# Reading a nanobody interface on a STAS domain

The target is a STAS domain-containing protein from Planobispora rosea.

Target sequence: MHRRTSPVRRFAVRSDLTAVVLDAAGVPFCDSVGLSALIGVLKQSQAAHKRLALSGVHGTLARLLALTGLAQAFEIHDDVQQAIQAIQAAGSGA

Starting nanobody, with both chains numbered sequentially: QVQLQESGGGLVQAGGSLRLSCAASGSSIIGEFVGWYRQAPGKQREFVAISAGDITLEAGSVKGRFTISRDNAKNTVYLQMNSLEPEDTAVYYCNVLISDQVYWGQGTQVTVSA

Folding the sequences together gives this model.
Amino acid sequence: MHRRTSPVRRFAVRSDLTAVVLDAAGVPFCDSVGLSALIGVLKQSQAAHKRLALSGVHGTLARLLALTGLAQAFEIHDDVQQAIQAIQAAGSGA
Amino acid sequence: QVQLQESGGGLVQAGGSLRLSCAASGSSIIGEFVGWYRQAPGKQREFVAISAGDITLEAGSVKGRFTISRDNAKNTVYLQMNSLEPEDTAVYYCNVLISDQVYWGQGTQVTVSA
């Protein structure tokens, strides 16, 4: 389980990659506690040398990321499939 | 009623240090997202450092030189700025996010001379 994903309802976990996709499509509301937890996941993924991508960012979360200037700190994609494709493209060409 | 008051800005020579303070009133900021931002003339505001619970994050341009900290007993956030460079010249703002509401201070000028 993504053991530490309390700010979003669901995420995709891929055991074959050094990456995590967090799908925020089911996140109806985000506040300072939620944003703080998301930053914690970012720091944790950086410490583990794992790529972190968000998908489905909308509503309050999108607004808070914009207002705090933190949208540029996260890799954001429209949906889970696009996030997965971006991660797989980084491994292609071998 | 949440109000933020920045202080500690001023003129400093390159290589010098400053500590900015952001005192909050009207609500506790313990455990809340707090951040420092800066805006240089003709540029967009950018984040400098944030603190969220026990976690901090600094912008890459200031990592290793600037440190965000807080004193919960004083309801105050600090930005320690070391090894200042002329490109750090800007108005510095603090904010706090309480629930889904963002509150900003009025800003304090930092000017770094060569």
């Amino acid at each position: 389980m993504h053991r530490r994903t309390s700010p979003v309802r669901r995420f995709a976990v891929r055991s074959d990659l050094t990456a995590v996709v967090l799908d925020a499509a089911g996140v109806p509301f985000c506040d300072s506690v939620g944003l703080s937890a998301l930053i914690g996941v970012l720091k944790q993924s950086q410490a583990a040398h794992k790529r972190l991508a968000l998908s489905g960012v909308h509503g309050t979360l999108a607004r808070l990321l914009a207002l705090t200037g933190l949208a540029q700190a996260f890799e954001i994609h429209d949906d889970v499939q696009q996030a997965i494709q971006a991660i797989q493209a980084a491994g292609s060409g071998a | 009623q949440v109000q933020l008051q920045e202080s500690g800005g001023g003129l400093v020579q390159a290589g010098g240090s400053l500590r900015l303070s952001c005192a909050a009133s009207g609500s506790s900021i313990i455990g809340e997202f707090v951040g420092w931002y800066r805006q240089a003339p003709g540029k967009q505001r950018e984040f400098v450092a944030i603190s969220a619970g026990d976690i901090t994050l600094e912008a890459g341009s200031v990592k290793g030189r600037f440190t965000i900290s807080r004193d919960n007993a004083k309801n105050t956030v600090y930005l320690q700025m070391n090894s200042l460079e002329p490109e750090d010249t800007a108005v510095y703002y603090c904010n706090v996010l309480i629930s889904d509401q963002v509150y900003w201070g009025q800003g304090t000028q930092v000017t770094v001379s060569a």

Every structure and every effect on binding described here comes from computation, not experiment.

## The CDR3 loop

The first candidate carries L97R, replacing a CDR3 leucine that rests against the target's S32 and L64. Does it improve on its parent, the starting nanobody?

No, predicted binding falls sharply, and the complex cannot be modelled with confidence. There are no reliable new contacts to inspect, but a long, charged arginine is plausibly a poor fit for a spot bordered by leucine. The mutation is dropped.

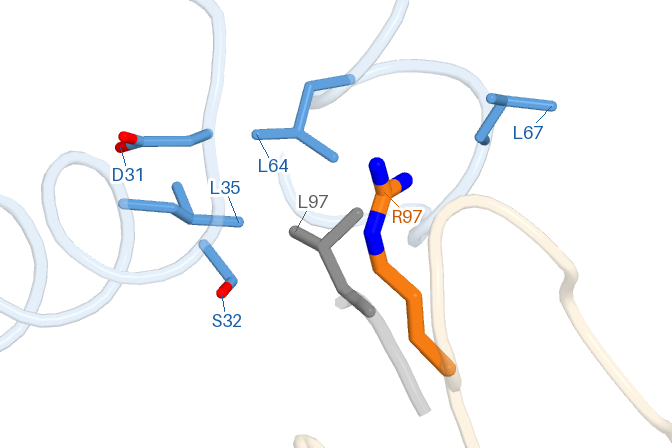
L97R near target S32, L35 and L64, with the old side chain in gray, the new one in orange and target residues in blue. The close-ups each come from a single predicted structure, whose polar contacts are dashed; the discussion ignores those that don't recur across predictions.

Two positions along, the nanobody's S99 makes no consistent contact with the target. What is the verdict on S99N?

Neutral, by prediction. Asparagine finds no lasting partner either, and although the nanobody's I55 loses touch with target G40, that seems to matter little. The parent keeps its serine.

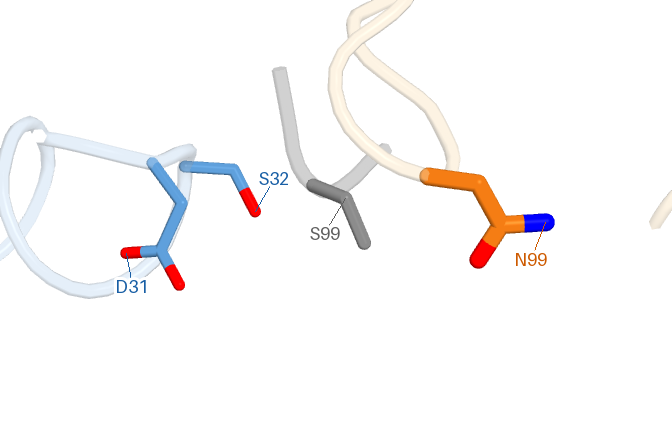
S99N beside target D31 and S32.

The nanobody's D100 hydrogen-bonds through its backbone to target R63. Would D100Y help or hurt the interaction?

Neither, really, in the model. Tyrosine keeps the backbone bond and lays its ring against target D31 and L64. The added contact may only offset the cost of removing a negative charge near an arginine, and the parent stays as it is.

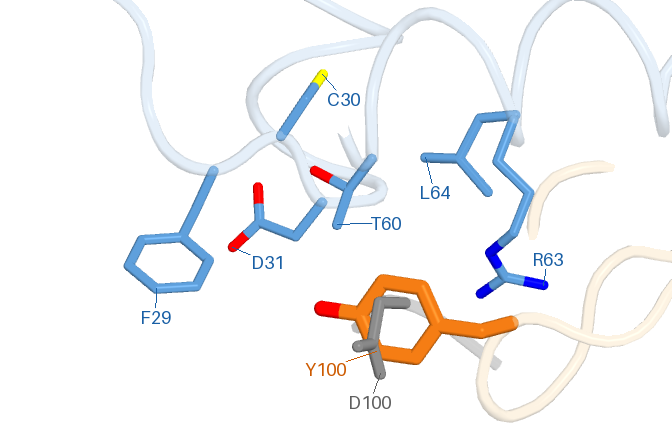
D100Y among target D31, R63 and L64.

## The patch around target I39 and L70

In CDR2, I50 leans on the target's I39. Is I50M a gain, a loss or neutral?

It comes out neutral in the prediction. Methionine still reaches I39, while nearby contacts shuffle: the nanobody's F33 leaves I39 for target S32, and its L97 picks up target D31. One greasy side chain appears to stand in for another, so isoleucine remains.

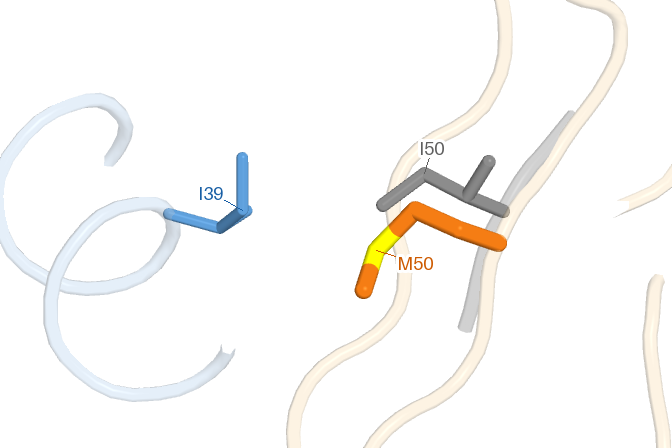
I50M next to target I39.

F33, in CDR1, spreads its ring across the target's L35, I39, T68 and L70. Does the F33P candidate hold on more tightly?

Seemingly yes: predicted binding improves. Proline touches only target S32, but new contacts appear elsewhere. The nanobody's Y37 meets target G69, and its N95 and W104 hydrogen-bond to the backbone of target T68 and L67, respectively.

Removing the bulky ring may let the nanobody settle closer to that stretch of the target, and proline may also stiffen the loop. F33P joins the parent.

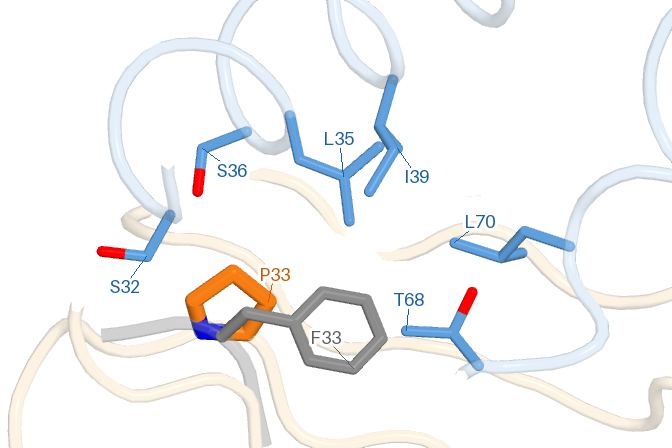
F33P with target S32, L35, I39, T68 and L70.

In this new parent, the nanobody's I50 touches both I39 and L70 on the target. Does I50F leave binding intact?

No, it is predicted to impair binding. Phenylalanine reaches the same partners, but the bond from the nanobody's W104 to the target backbone disappears. The rigid ring is probably too large for the space and nudges the surfaces apart, so it is not kept.

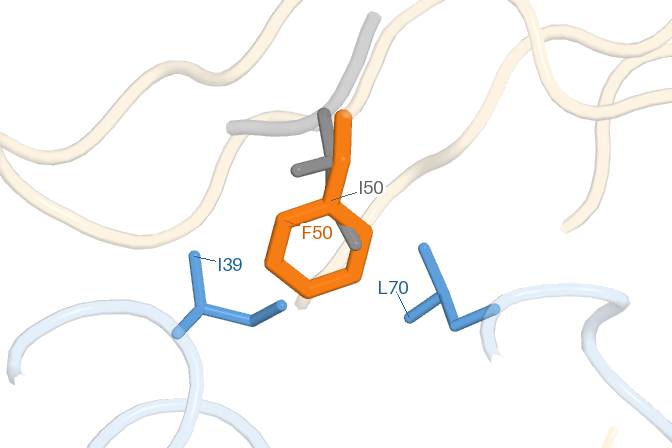
I50F by target I39 and L70.

## Target L67 and the rim of the interface

The CDR3 residue V102 sits against target L67 and T68. Compared with the parent, does V102Q bind better?

No, computed binding declines steeply. Glutamine stays against L67 and hydrogen-bonds to its backbone, and the nanobody's I55 gains contact with target I39. However, the touch on T68 goes, as do the links from the nanobody's E32, Y37 and R45 to target S32, G69 and Q72, respectively.

A longer, polar side chain seems to unsettle the wider fit, at a cost its hydrogen bond cannot repay. Valine stays.

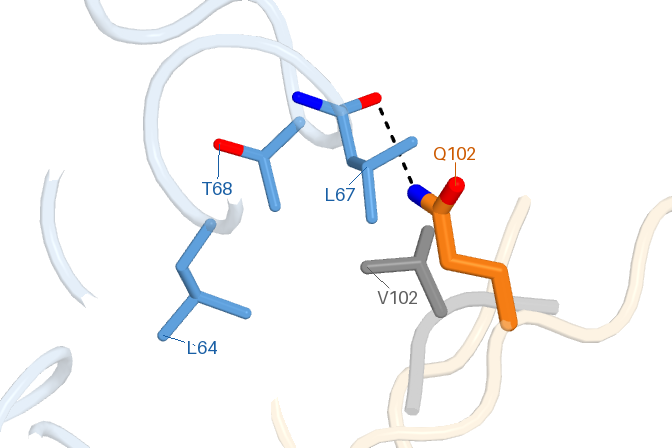
V102Q near target L64, L67 and T68.

The nanobody's D100 now only grazes target F29, C30, D31 and L64. How should we judge D100E?

The predicted effect is neutral. The longer glutamate meets target F29 and forms a salt bridge with R63, to which its backbone also hydrogen-bonds. Salt bridges at an exposed edge compete with water and often add little, which may be the case here. The parent is unchanged.

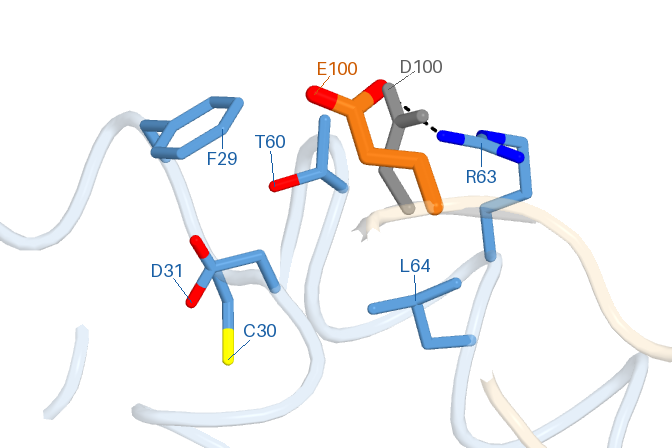
D100E with target F29, D31 and R63.

E32 in the nanobody's CDR1 hydrogen-bonds to the target's S32. Would E32Y help or hurt?

It is predicted to do neither, and is set aside. Tyrosine merely brushes the serine, so that bond is gone, along with the one from the nanobody's W104 to target L67. Neither bond looks essential, which also suggests that losing the W104 bond is not the whole explanation for I50F.

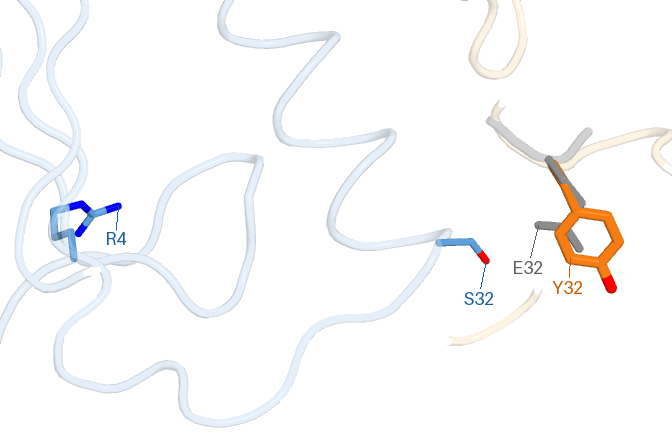
E32Y near target R4 and S32.

## The central face, from CDR2 to CDR3

L57, in CDR2, nestles against target I39 and L42. Does L57N count as a gain, a loss or neutral?

A predicted loss, so leucine stays. Asparagine holds on to L42 and adds a hydrogen bond to target Q46, but gives up I39. Covering these hydrophobic helix residues with another hydrophobic side chain is probably worth more than the polar bond.

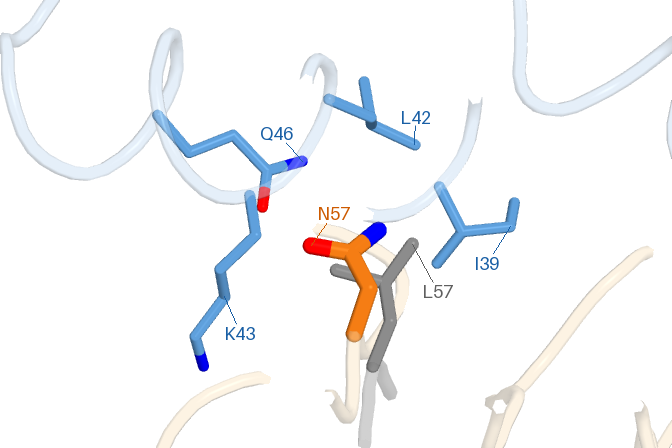
L57N with target I39, L42 and Q46.

Back at the nanobody's position 50, isoleucine still contacts target I39 and L70. Does I50V give a tighter grip?

Seemingly yes, as the computed binding improves. Valine keeps both partners, and the nearby nanobody residue A52 now reaches I39 too. Trimming a single carbon may let CDR2 sit closer to the helix.

That reading fits the other substitutions: the rigid phenylalanine fares worse, while the flexible methionine, tried before F33P, changes little. The parent now carries F33P and I50V.

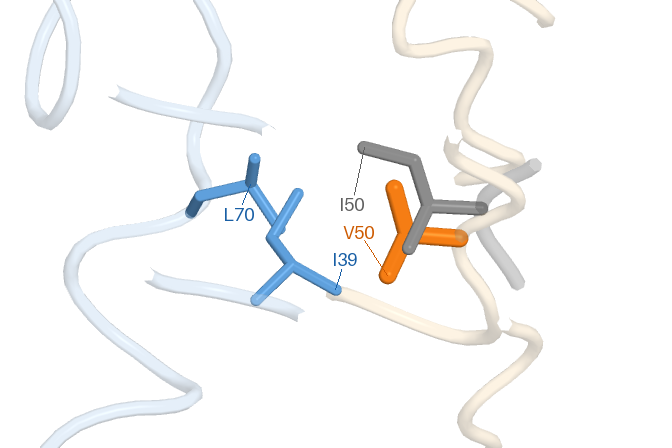
I50V by target I39 and L70.

At the base of CDR3, N95 hydrogen-bonds to the backbone of target T68. Does binding survive N95Q intact?

No, the prediction is far worse, and asparagine is retained. Glutamine makes the same bond and also presses against T68, but the nanobody's V102 and W104 both lose that residue, and its L57 loses target K43. The extra methylene likely acts as a spacer, preserving one bond while pushing the neighbors away.

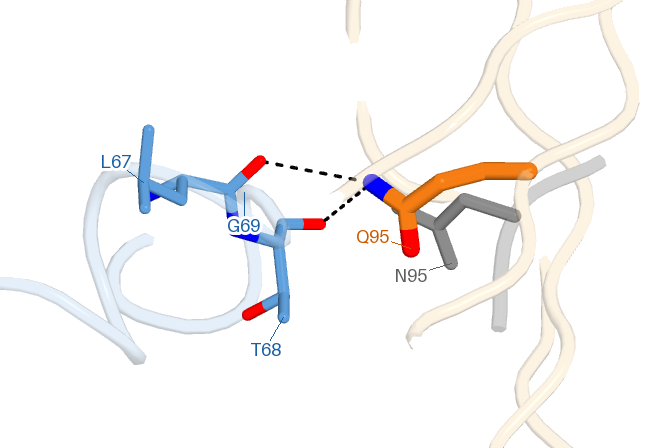
N95Q beside target L67, T68 and G69.

The CDR2 residue I55 lies along the target's I39, G40 and K43. Is the I55N candidate an improvement on the parent?

No, predicted binding is on a par. Asparagine keeps only the contact with K43. Unlike L57, this isoleucine apparently adds little through its hydrophobic surface, perhaps because it is more exposed to water. The mutation is not adopted.

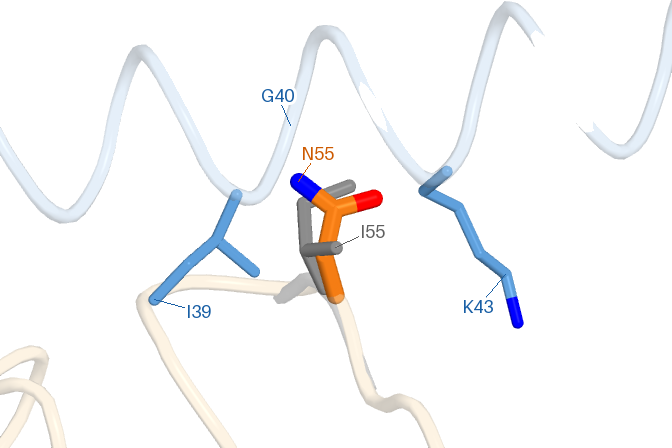
I55N along target I39, G40 and K43.

## The helix from target S32 to K43

The nanobody's E32 still hydrogen-bonds to target S32. What is the verdict on E32D, which keeps the charge on a shorter side chain?

Neutral, according to the model. Aspartate hardly reaches the serine and the bond lapses. Together with E32Y, this suggests the bond is dispensable, though the parent keeps its glutamate.

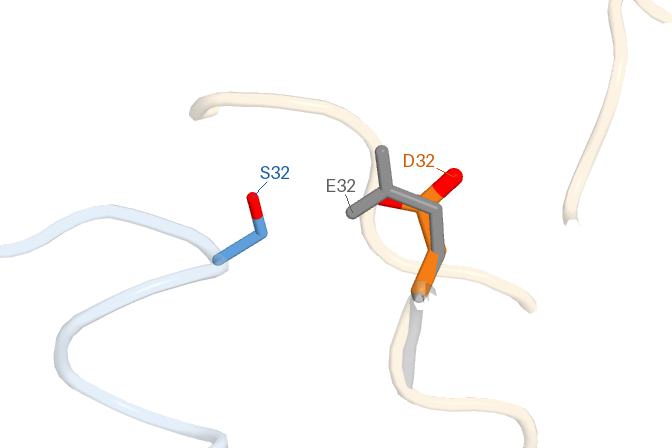
E32D next to target S32.

In the current parent, the backbone of the nanobody's S99 hydrogen-bonds with target S32, including a link from main chain to main chain. Does S99D help or hurt?

Neither, as far as the prediction goes. Aspartate preserves the same bonding. Because the nanobody supplies it through backbone atoms, the side chain probably has little say, and serine stays.

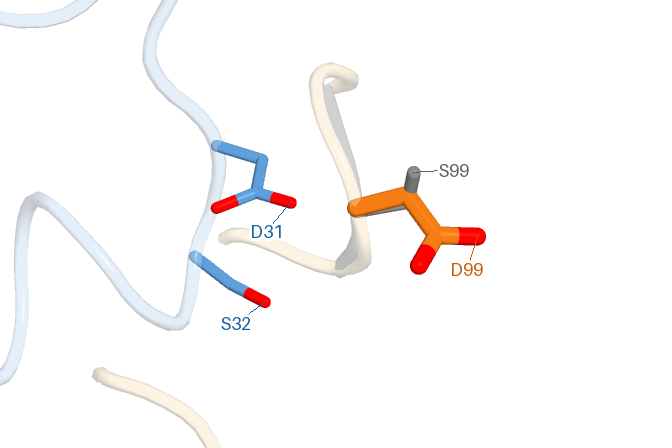
S99D near target D31 and S32.

I55D puts a negative charge in place of the nanobody isoleucine that touches target I39, G40 and K43. Is that a gain, a loss or neutral?

Predicted binding is about the same, and the parent stands. Like asparagine, aspartate contacts only K43, and no salt bridge appears despite the opposite charges. The position looks tolerant of small polar residues without rewarding them.

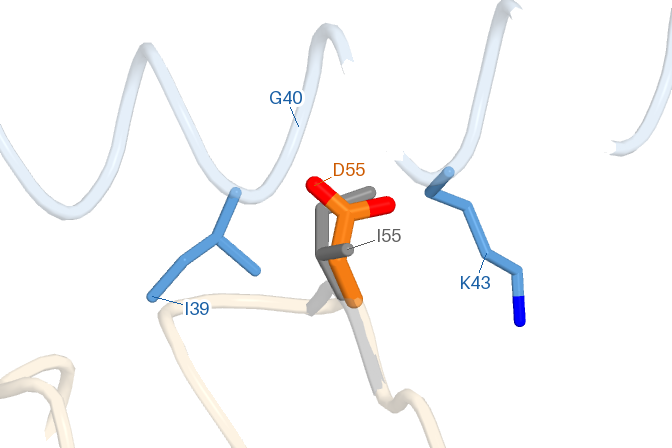
I55D along target I39, G40 and K43.

The nanobody's P33 rests on target S32 and S36. Does the P33D candidate grip more tightly?

Seemingly not; its modelled grip loosens a great deal. Aspartate touches and hydrogen-bonds to S36, but the nanobody's E32, F47 and L97 lose their links to target S32, Q72 and L35, respectively.

Being smaller than phenylalanine is evidently not enough. Likely costs are a charge placed near the hydrophobic L35 and I39 of the target, and the loss of proline's rigidity. Proline stays.

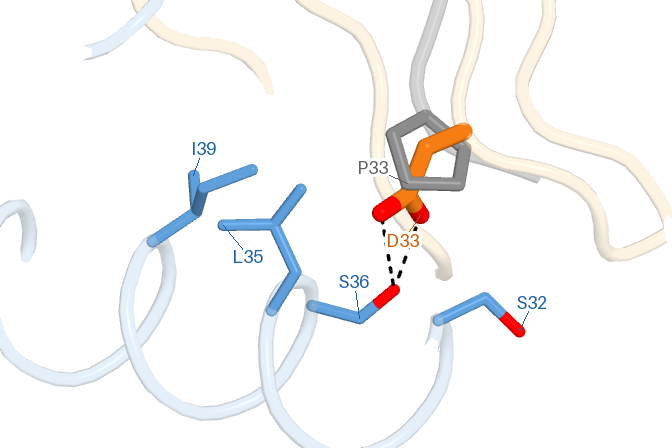
P33D with target S32, L35, S36 and I39.

## What this target wants from a binder

The best design combines F33P and I50V. Its predicted binding is far better than that of the starting nanobody, and its interface is modelled with moderate confidence.

Final sequence: QVQLQESGGGLVQAGGSLRLSCAASGSSIIGEPVGWYRQAPGKQREFVAVSAGDITLEAGSVKGRFTISRDNAKNTVYLQMNSLEPEDTAVYYCNVLISDQVYWGQGTQVTVSA

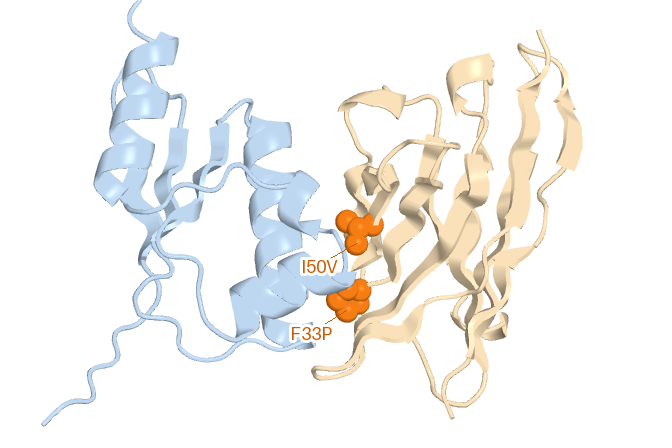
The final complex, with the target in pale blue, the nanobody in pale orange and the side chains that differ from the start as orange spheres.

The predictions favor compact, nonpolar side chains against the target's helical face. On the nanobody, that means proline at 33 against target S32 and S36, valine at 50 against I39 and L70, and leucine at 57 beside L42. In CDR3, they favor keeping L97 against target L35 and L64, and V102 against L67 and T68.

Target T68 is a hub in the model. The nanobody's Y37 and N95 hydrogen-bond to its backbone and W104 rests against it, with asparagine at 95 apparently just the length to allow that fit. The framework residues R45 and F47 extend the interface to target Q72, though no candidate mutates them.

Nanobody positions 32, 55, 99 and 100 accept the substitutions tried with little predicted change. The things to avoid are charge at 33 or 97, aromatic bulk at 33 or 50, polar replacements at 57 or 102, and extra length at 95. On this surface, the predictions favor a close overall fit over any single added hydrogen bond or salt bridge.